Side-chain choices in a nanobody against a Nonomuraea ankyrin repeat domain-containing protein

The site on this ankyrin repeat domain-containing protein from Nonomuraea posed a mixed chemical problem. Its loops and strands placed hydrophobic side chains, which favor burial, close to acidic and other polar groups, which give up water at a cost.

Target sequence: MRHPGPFGFLLEGWEDRSVWGWDEGTGSWWAQLWRNDLPDDPVADAPHVGIGPLYGQHVSAVSGLVPLIAVATGETPDHIDQLLAEGMR

Starting nanobody: EVQLVESGGGLVKPGGSLRLSCAASGRTSDIYMMAWFRQAPGKEREFVSAINRRGRTKYADSVKGRFTISRDNAKNSLYLQMNSLRAEDTAVYYCAAQGYTSDSSEDRGPIYWGQGTLVTVSS

The predicted pose of the binder on its target:
Amino acid sequence: MRHPGPFGFLLEGWEDRSVWGWDEGTGSWWAQLWRNDLPDDPVADAPHVGIGPLYGQHVSAVSGLVPLIAVATGETPDHIDQLLAEGMR
Amino acid sequence: EVQLVESGGGLVKPGGSLRLSCAASGRTSDIYMMAWFRQAPGKEREFVSAINRRGRTKYADSVKGRFTISRDNAKNSLYLQMNSLRAEDTAVYYCAAQGYTSDSSEDRGPIYWGQGTLVTVSS
Repeated sequence: MRHPGPFGFLLEGWEDRSVWGWDEGTGSWWAQLWRNDLPDDPVADAPHVGIGPLYGQHVSAVSGLVPLIAVATGETPDHIDQLLAEGMR
Repeated sequence: EVQLVESGGGLVKPGGSLRLSCAASGRTSDIYMMAWFRQAPGKEREFVSAINRRGRTKYADSVKGRFTISRDNAKNSLYLQMNSLRAEDTAVYYCAAQGYTSDSSEDRGPIYWGQGTLVTVSS
């Protein structure tokens, strides 16, 4: 398969460690996005935005991530689609 | 690196109960979500239940009211209490964990999987 990821997600206001990728175990895409003002704290809640199989979501195609991320970030779906494509480069 | 080892599977009659355990070891401080999945023969792996570090839970509709997920953060252990078991609960049950790292060059959100424990519900 052609899912070497994880891939980057570079959006102003979100940490460079924000990433998305493929999980072979479930055949699902996932995303982890952190806001810039969130510190690494082991007792804090998970990523500001978490998407994927452990959230009970099965996302079989990258296009399925787009609306979920758009809602969570307040960005347009077209912008998110571009950002995901850029992260795969 | 995180290792997950499930235990507690076995053969049980319909209506019976089992308790599954999953021990996490390695770099467990980065784990923020743990979950159970299951895979019946010839079927896709399916979500069963998840619990975050603060104890917030989620369940698949098929197991609500019968299964209870819990975790012990001090022991890095995950549990699944399965009651009122049915034949359709027969599957290999997998422990899963999702973590993060503070190292930005390795800032990837890996999902770690155990090897599974077999639960058979049969007369």

All structures and binding outcomes described here were computed, not measured. Residues are numbered sequentially along each chain, without an antibody numbering scheme. Each variant was made from the best design so far, the baseline, and compared with it.

The first variant had lysine in place of Tyr32, leucine in place of Met34 and tryptophan in place of Gln98. Tyr32, in CDR1, had hydrogen-bonded to target Gln32 and rested against target Ala46 and Pro47; the other two had only grazed the target. The combination was predicted to be severely damaging. No reliable binding mode emerged, perhaps because lysine could not replace the aromatic ring or tryptophan lacked room.

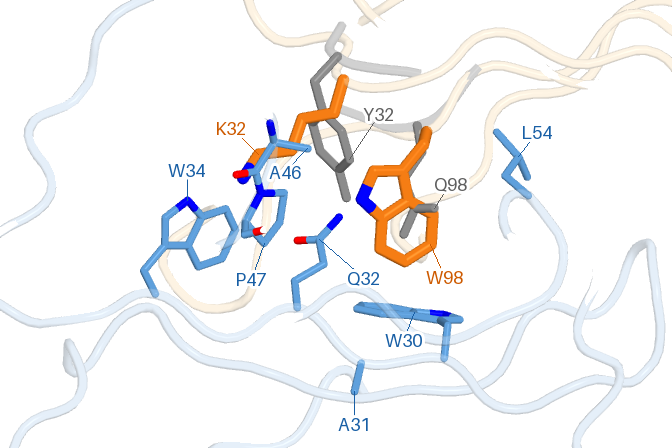
Lysine in place of Tyr32 and tryptophan in place of Gln98, overlaid on the baseline pose near target Gln32, Pro47 and Leu54, with old side chains gray, new ones orange and target residues blue. Only one of the repeated predictions is pictured each time, with dashes for its possible hydrogen bonds; the text counts only contacts that most of the models share.

Next, CDR3 received arginine in place of Tyr100, which had lain against target Trp34, and tyrosine in place of Ser105, which had no lasting contact. This variant was expected to be a stronger binder and became the baseline. Arg100 kept the tryptophan contact and formed a salt bridge with target Asp45, while Tyr105 reached target Pro6. Either gain may have outweighed repulsion between Arg100 and nearby target Arg17.

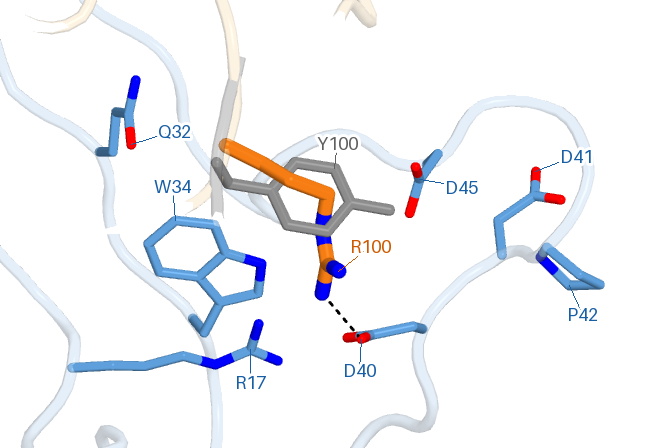
Arginine in place of Tyr100, with target Arg17, Trp34 and Asp45.

Phenylalanine in place of Met34, glutamine in place of Arg100 and tyrosine in place of Ile111 followed. Met34 had brushed target Leu54, Arg100 had held the salt bridge, and Ile111 of CDR3 had nestled against target Asp23, Pro53 and Leu54. A far weaker binder was expected. The complex could not be modelled with confidence; crowding at position 111 and the lost charge were both plausible causes.

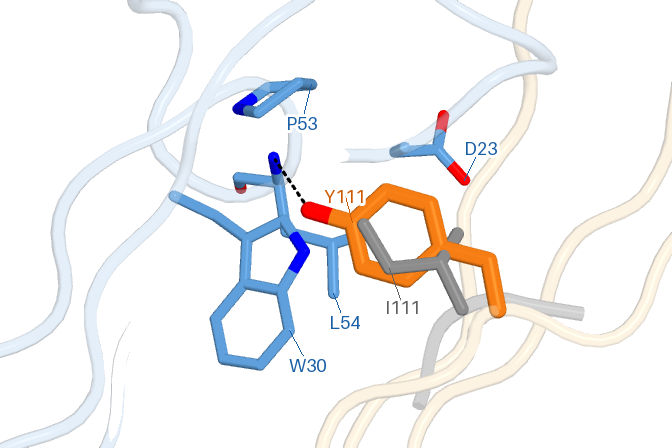
Tyrosine in place of Ile111, with target Asp23, Pro53 and Leu54.

The fourth variant carried tyrosine in place of Met34, at the edge of target Leu54, and threonine in place of Tyr105, which had touched target Pro6. The pair was predicted to be advantageous and was carried forward. Tyr34 still only skimmed the leucine, and Thr105 made no steady contact, although binder Thr101 now met the proline. These contacts did not clearly explain the gain.

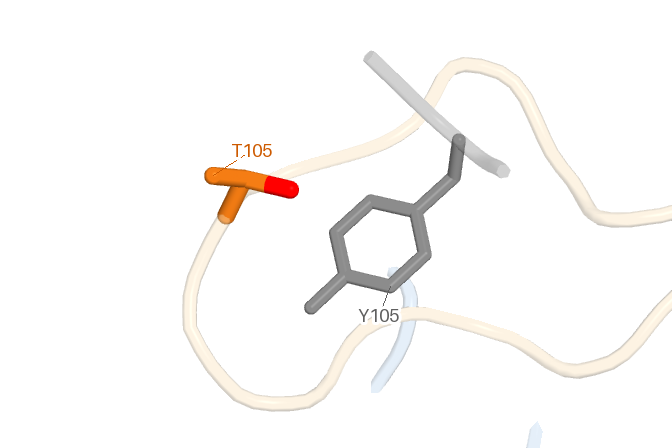
Threonine in place of Tyr105, with the previous binder overlaid on the new pose.

In CDR2, Arg54 had formed a salt bridge with target Asp41 and lain along target Val43 and Ala44. Glycine in its place, with asparagine in place of the noncontacting Asp107, was predicted to be damaging. Asn107 merely brushed target Gly5 and Pro6, the bridge vanished, and binder Arg53 lost a hydrogen bond to the backbone of target Val43. A looser hold on this acidic loop was the likely cost.

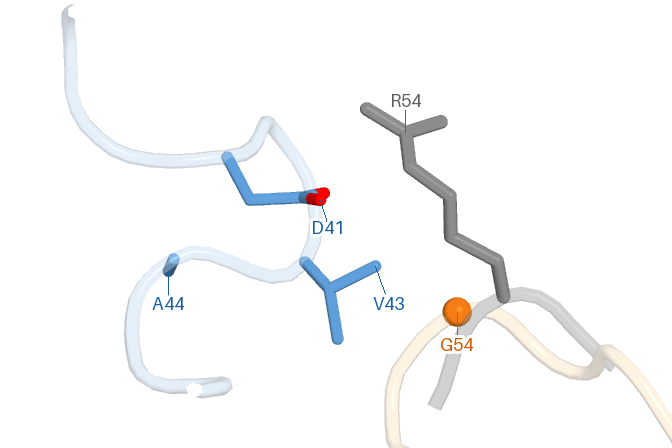
Glycine in place of Arg54, with target Asp41, Val43 and Ala44.

Another variant put leucine in place of Ala97 and tryptophan in place of Pro110, both in CDR3. The alanine had grazed target Leu54, and the proline had rested on target Trp30. Much weaker binding was expected. No dependable pose was found, possibly because one or both larger side chains did not fit.

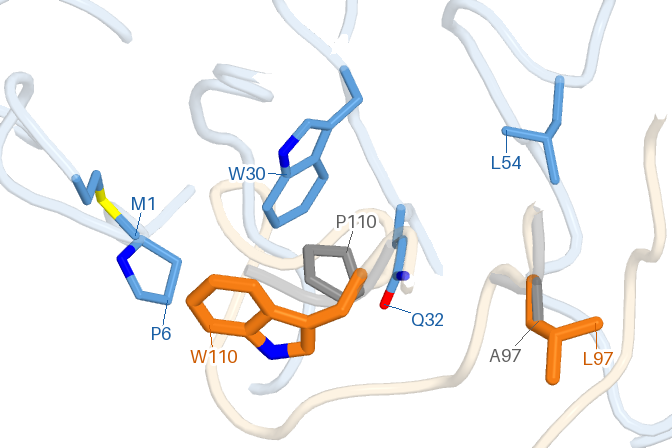
Tryptophan in place of Pro110 and leucine in place of Ala97, overlaid on the baseline pose near target Trp30 and Leu54.

Histidine in place of Lys58 came with asparagine in place of Arg100 and tyrosine in place of Gly109. Lys58 had touched target Tyr55, Arg100 had engaged target Trp34 and Asp45, and Gly109 had no steady partner. The result was expected to be a weaker binder. Neither His58 nor Tyr109 held the target, while Asn100 kept both partners but exchanged the salt bridge for hydrogen bonds. The lost charge pairing or lysine contact could have been responsible.

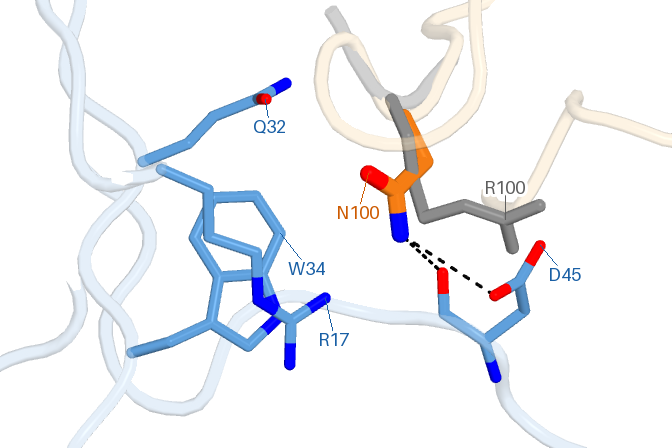
Asparagine in place of Arg100, with target Trp34 and Asp45.

The eighth variant had tyrosine in place of Arg54, the partner of target Asp41, and glutamine in place of Ile111, which had covered target Pro53 and Leu54. These mutations were predicted to be highly damaging. The pose was uncertain, but removing a charge and putting an amide against nonpolar surface could each have hurt.

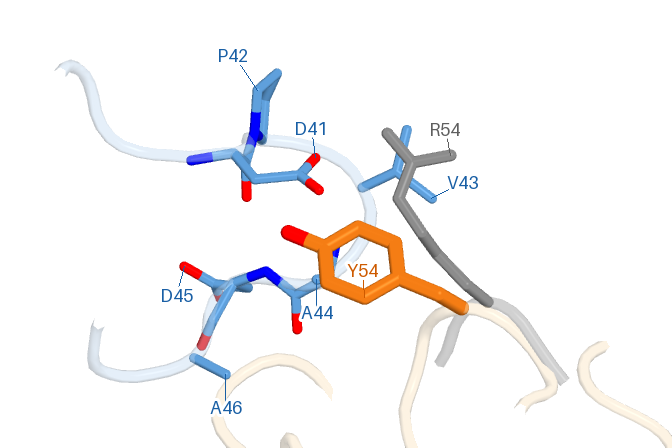
Tyrosine in place of Arg54, overlaid on the baseline pose near target Asp41, Val43 and Ala44.

Lysine in place of Arg54 was then combined with glycine in place of Thr101 and threonine in place of the noncontacting Gly109. Arg54 had paired with target Asp41, and Thr101 had touched target Pro6 and Val19. This was expected to be a far weaker binder. Lys54 made no salt bridge despite its charge, Gly101 kept only a backbone hydrogen bond to target Gln32, and Thr109 added no contact. Lysine's shorter reach and a more flexible CDR3 were possible reasons.

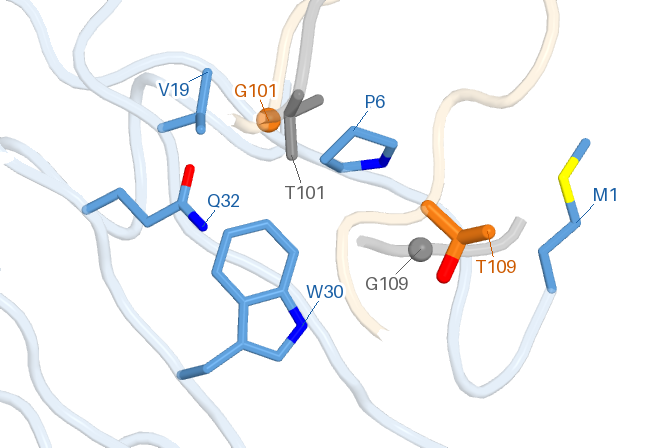
Glycine in place of Thr101 and threonine in place of Gly109, with target Pro6, Val19 and Gln32.

Tryptophan in place of Tyr32 and phenylalanine in place of Arg100 changed two residues that had touched target Asp45, the tyrosine also hydrogen-bonding to target Gln32. The prediction was severe damage, with no convincing complex. Presumably the new rings could not reproduce the original polar interactions.

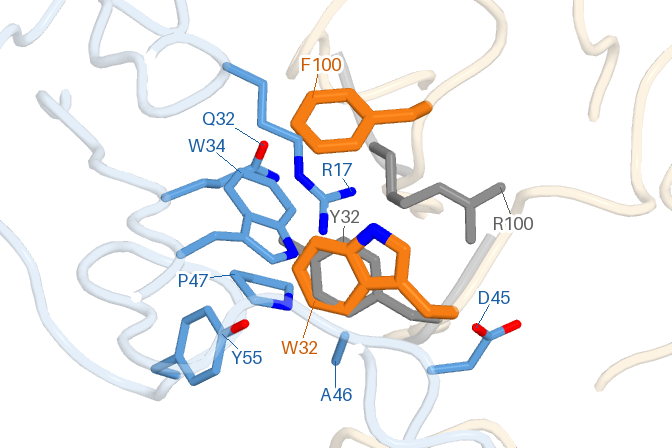
Tryptophan in place of Tyr32 and phenylalanine in place of Arg100, with target Gln32, Trp34 and Asp45.

Leucine in place of Tyr32 was paired with arginine in place of Ile111, altering contacts with target Gln32 and Leu54, respectively. A much weaker binder was expected, and its placement was unresolved. Leucine offered no side-chain hydrogen bond, and arginine probably brought charge onto a largely hydrophobic patch.

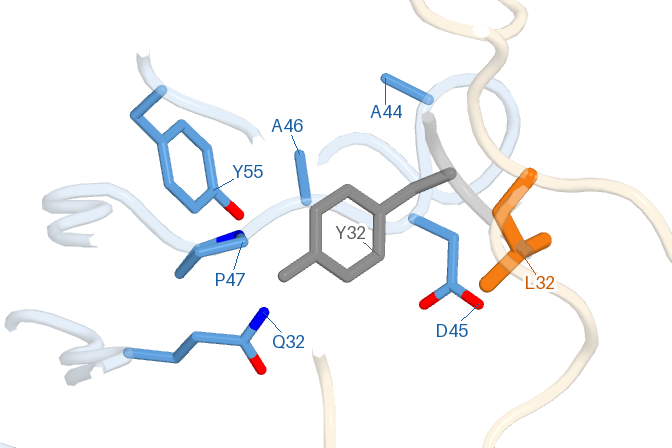
Leucine in place of Tyr32, with target Gln32, Ala46 and Pro47.

Arginine in place of Ile111 was also tried with arginine in place of Met33. Both original residues had contacted target Leu54, and the methionine target Tyr55 as well. The pair was predicted to be severely damaging. No trustworthy pose emerged, consistent with the cost of burying charges around a leucine.

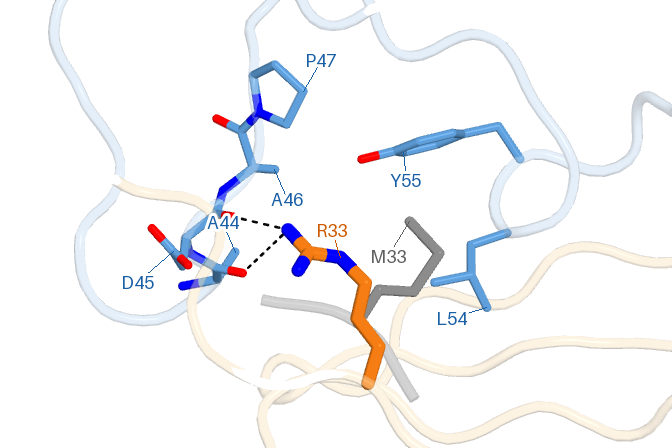
Arginine in place of Met33, with target Leu54 and Tyr55.

The thirteenth variant put tyrosine in place of Thr105, isoleucine in place of Arg108 and lysine in place of Pro110. Of these CDR3 residues, only the proline had a steady partner, target Trp30. The set was predicted to be advantageous and entered the baseline. The new side chains made only glancing contacts: Tyr105 with target Asp16, Ile108 with target Pro6 and Trp30, and Lys110 with that same tryptophan. Binder Tyr32 shifted its hydrogen bond from target Gln32 to target Tyr55. The loops may have settled differently, but the contacts singled out no cause.

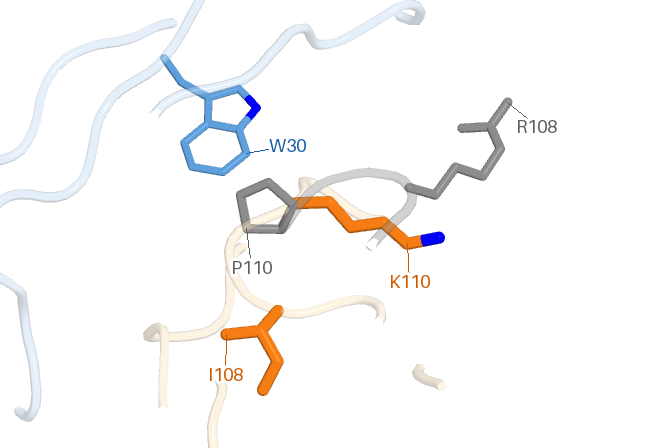
Isoleucine in place of Arg108 and lysine in place of Pro110 near target Trp30, with the previous binder overlaid on the new pose.

Leucine in place of Arg53 and proline in place of Thr101 came next. Arg53 had formed a salt bridge with target Asp45, and Thr101 had hydrogen-bonded to target Arg17, Gln32 and Trp34. The mutations were predicted to be tolerated, with essentially no change, so the baseline stayed. Leu53 rested on target Ala44, and Pro101 on target Arg17 and Trp34. Nonpolar packing or a stiffer loop may have offset the lost polar bonds.

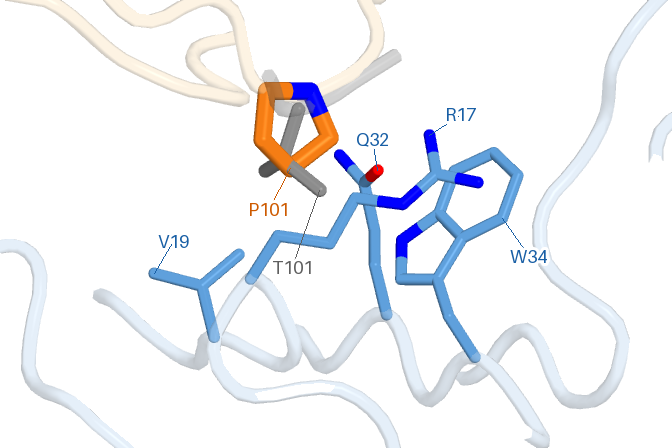
Proline in place of Thr101, with target Arg17, Gln32 and Trp34.

A further variant had threonine in place of Met33, which had lain against target Leu54 and Tyr55, and arginine in place of Gln98, which had skimmed target Trp30, Gln32 and Leu54. It was expected to be a far weaker binder and could not be reliably positioned. Threonine may have been too short, or arginine poorly accommodated.

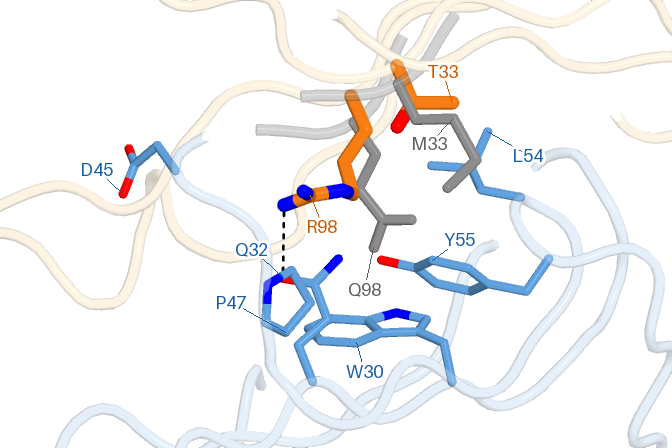
Arginine in place of Gln98 and threonine in place of Met33, with target Trp30, Leu54 and Tyr55.

Leucine in place of Arg53, a partner of target Asp45, was then combined with arginine in place of the lightly contacting Gln98. Together they were predicted to be highly damaging. Leu53 touched target Val43 and Ala44, while Arg98 pressed against target Leu54, with which binder Ala35 lost contact. Since Leu53 had been tolerated alongside Pro101, the charge beside the target leucine was the likelier cause.

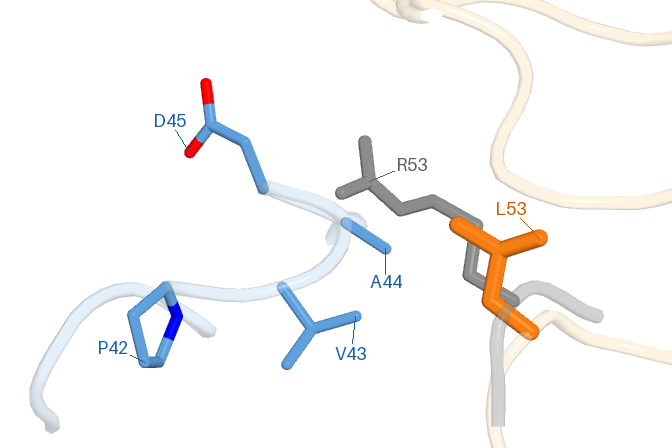
Leucine in place of Arg53, with target Val43, Ala44 and Asp45.

Leucine in place of both Ala96 and Lys110 changed residues that had only brushed target Leu54 and Trp30, respectively. Far weaker binding was expected. With no credible pose, the cause was unclear, although position 96 may have lacked room for leucine.

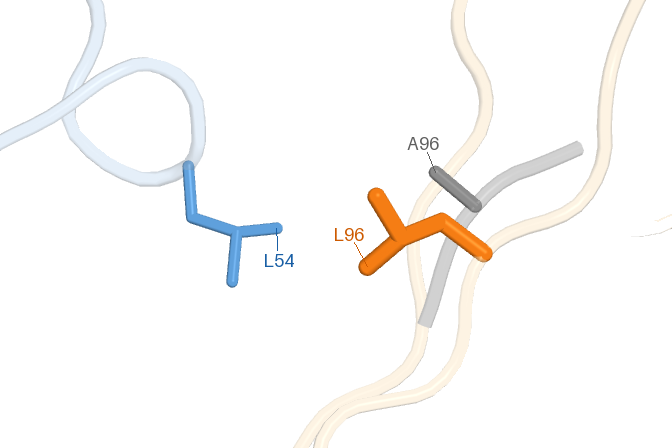
Leucine in place of Ala96, with target Leu54.

Isoleucine in place of Thr101 accompanied tryptophan in place of Gly109. Both original backbones had hydrogen-bonded to target Gln32, and the threonine also to target Arg17 and Trp34. The variant was expected to be a weaker binder. The bonds to the glutamine survived and Trp109 reached target Gly5, Pro6 and Trp30, but Ile101 lost the other hydrogen bonds. Pro101 had lacked them too, so shifts elsewhere may have mattered: binder Tyr32 lost its bond to target Tyr55, and binder Asp30 approached the like charge of target Asp45.

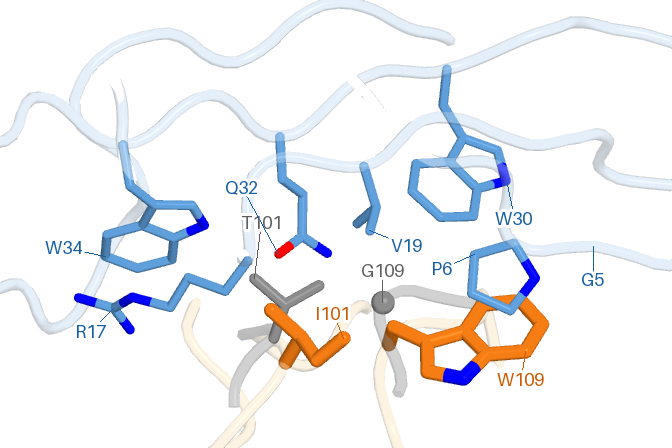
Isoleucine in place of Thr101 and tryptophan in place of Gly109, with target Pro6, Arg17, Trp30 and Gln32.

The best design overall was the thirteenth variant. It differed from the start by Tyr34, Arg100, Tyr105, Ile108 and Lys110, had a confidently modelled interface, and was expected to be a far stronger binder than the starting nanobody.

Final sequence: EVQLVESGGGLVKPGGSLRLSCAASGRTSDIYMYAWFRQAPGKEREFVSAINRRGRTKYADSVKGRFTISRDNAKNSLYLQMNSLRAEDTAVYYCAAQGRTSDSYEDIGKIYWGQGTLVTVSS

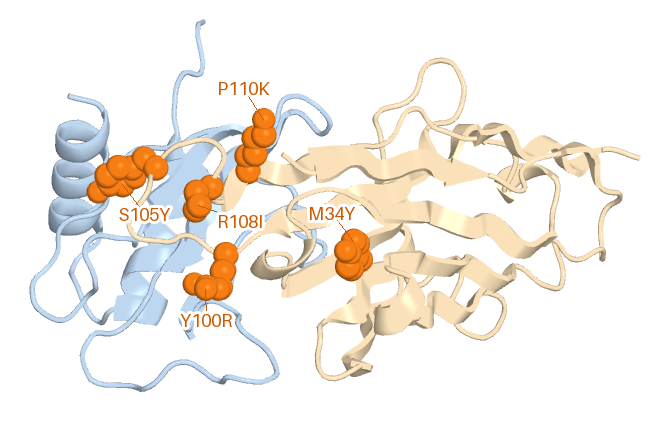
The final complex, with the target pale blue, the binder pale orange and side chains that differ from the start as orange spheres.

The predictions favored a close-fitting, largely nonpolar surface around target Pro53, Leu54 and Tyr55, supplied by binder Met33, Ala35, Phe37, Phe47 and Ile111. Beside it, binder Tyr32 and Trp113 each combined aromatic packing with a hydrogen bond, and the CDR3 backbone at positions 99, 101 and 109 bonded to target Gln32. Arginine was favored at binder positions 54 and 100, opposite target Asp41 and Asp45, whereas Arg53 appeared more replaceable.

The predictions disfavored replacing binder Tyr32, Met33 or Ile111, enlarging Ala96 or Ala97, and putting bulk or positive charge at position 98. Because every variant combined mutations, these preferences remained inferences. Together they pointed to keeping added charge and bulk away from target Leu54 and directing long, positively charged side chains toward the acidic loop.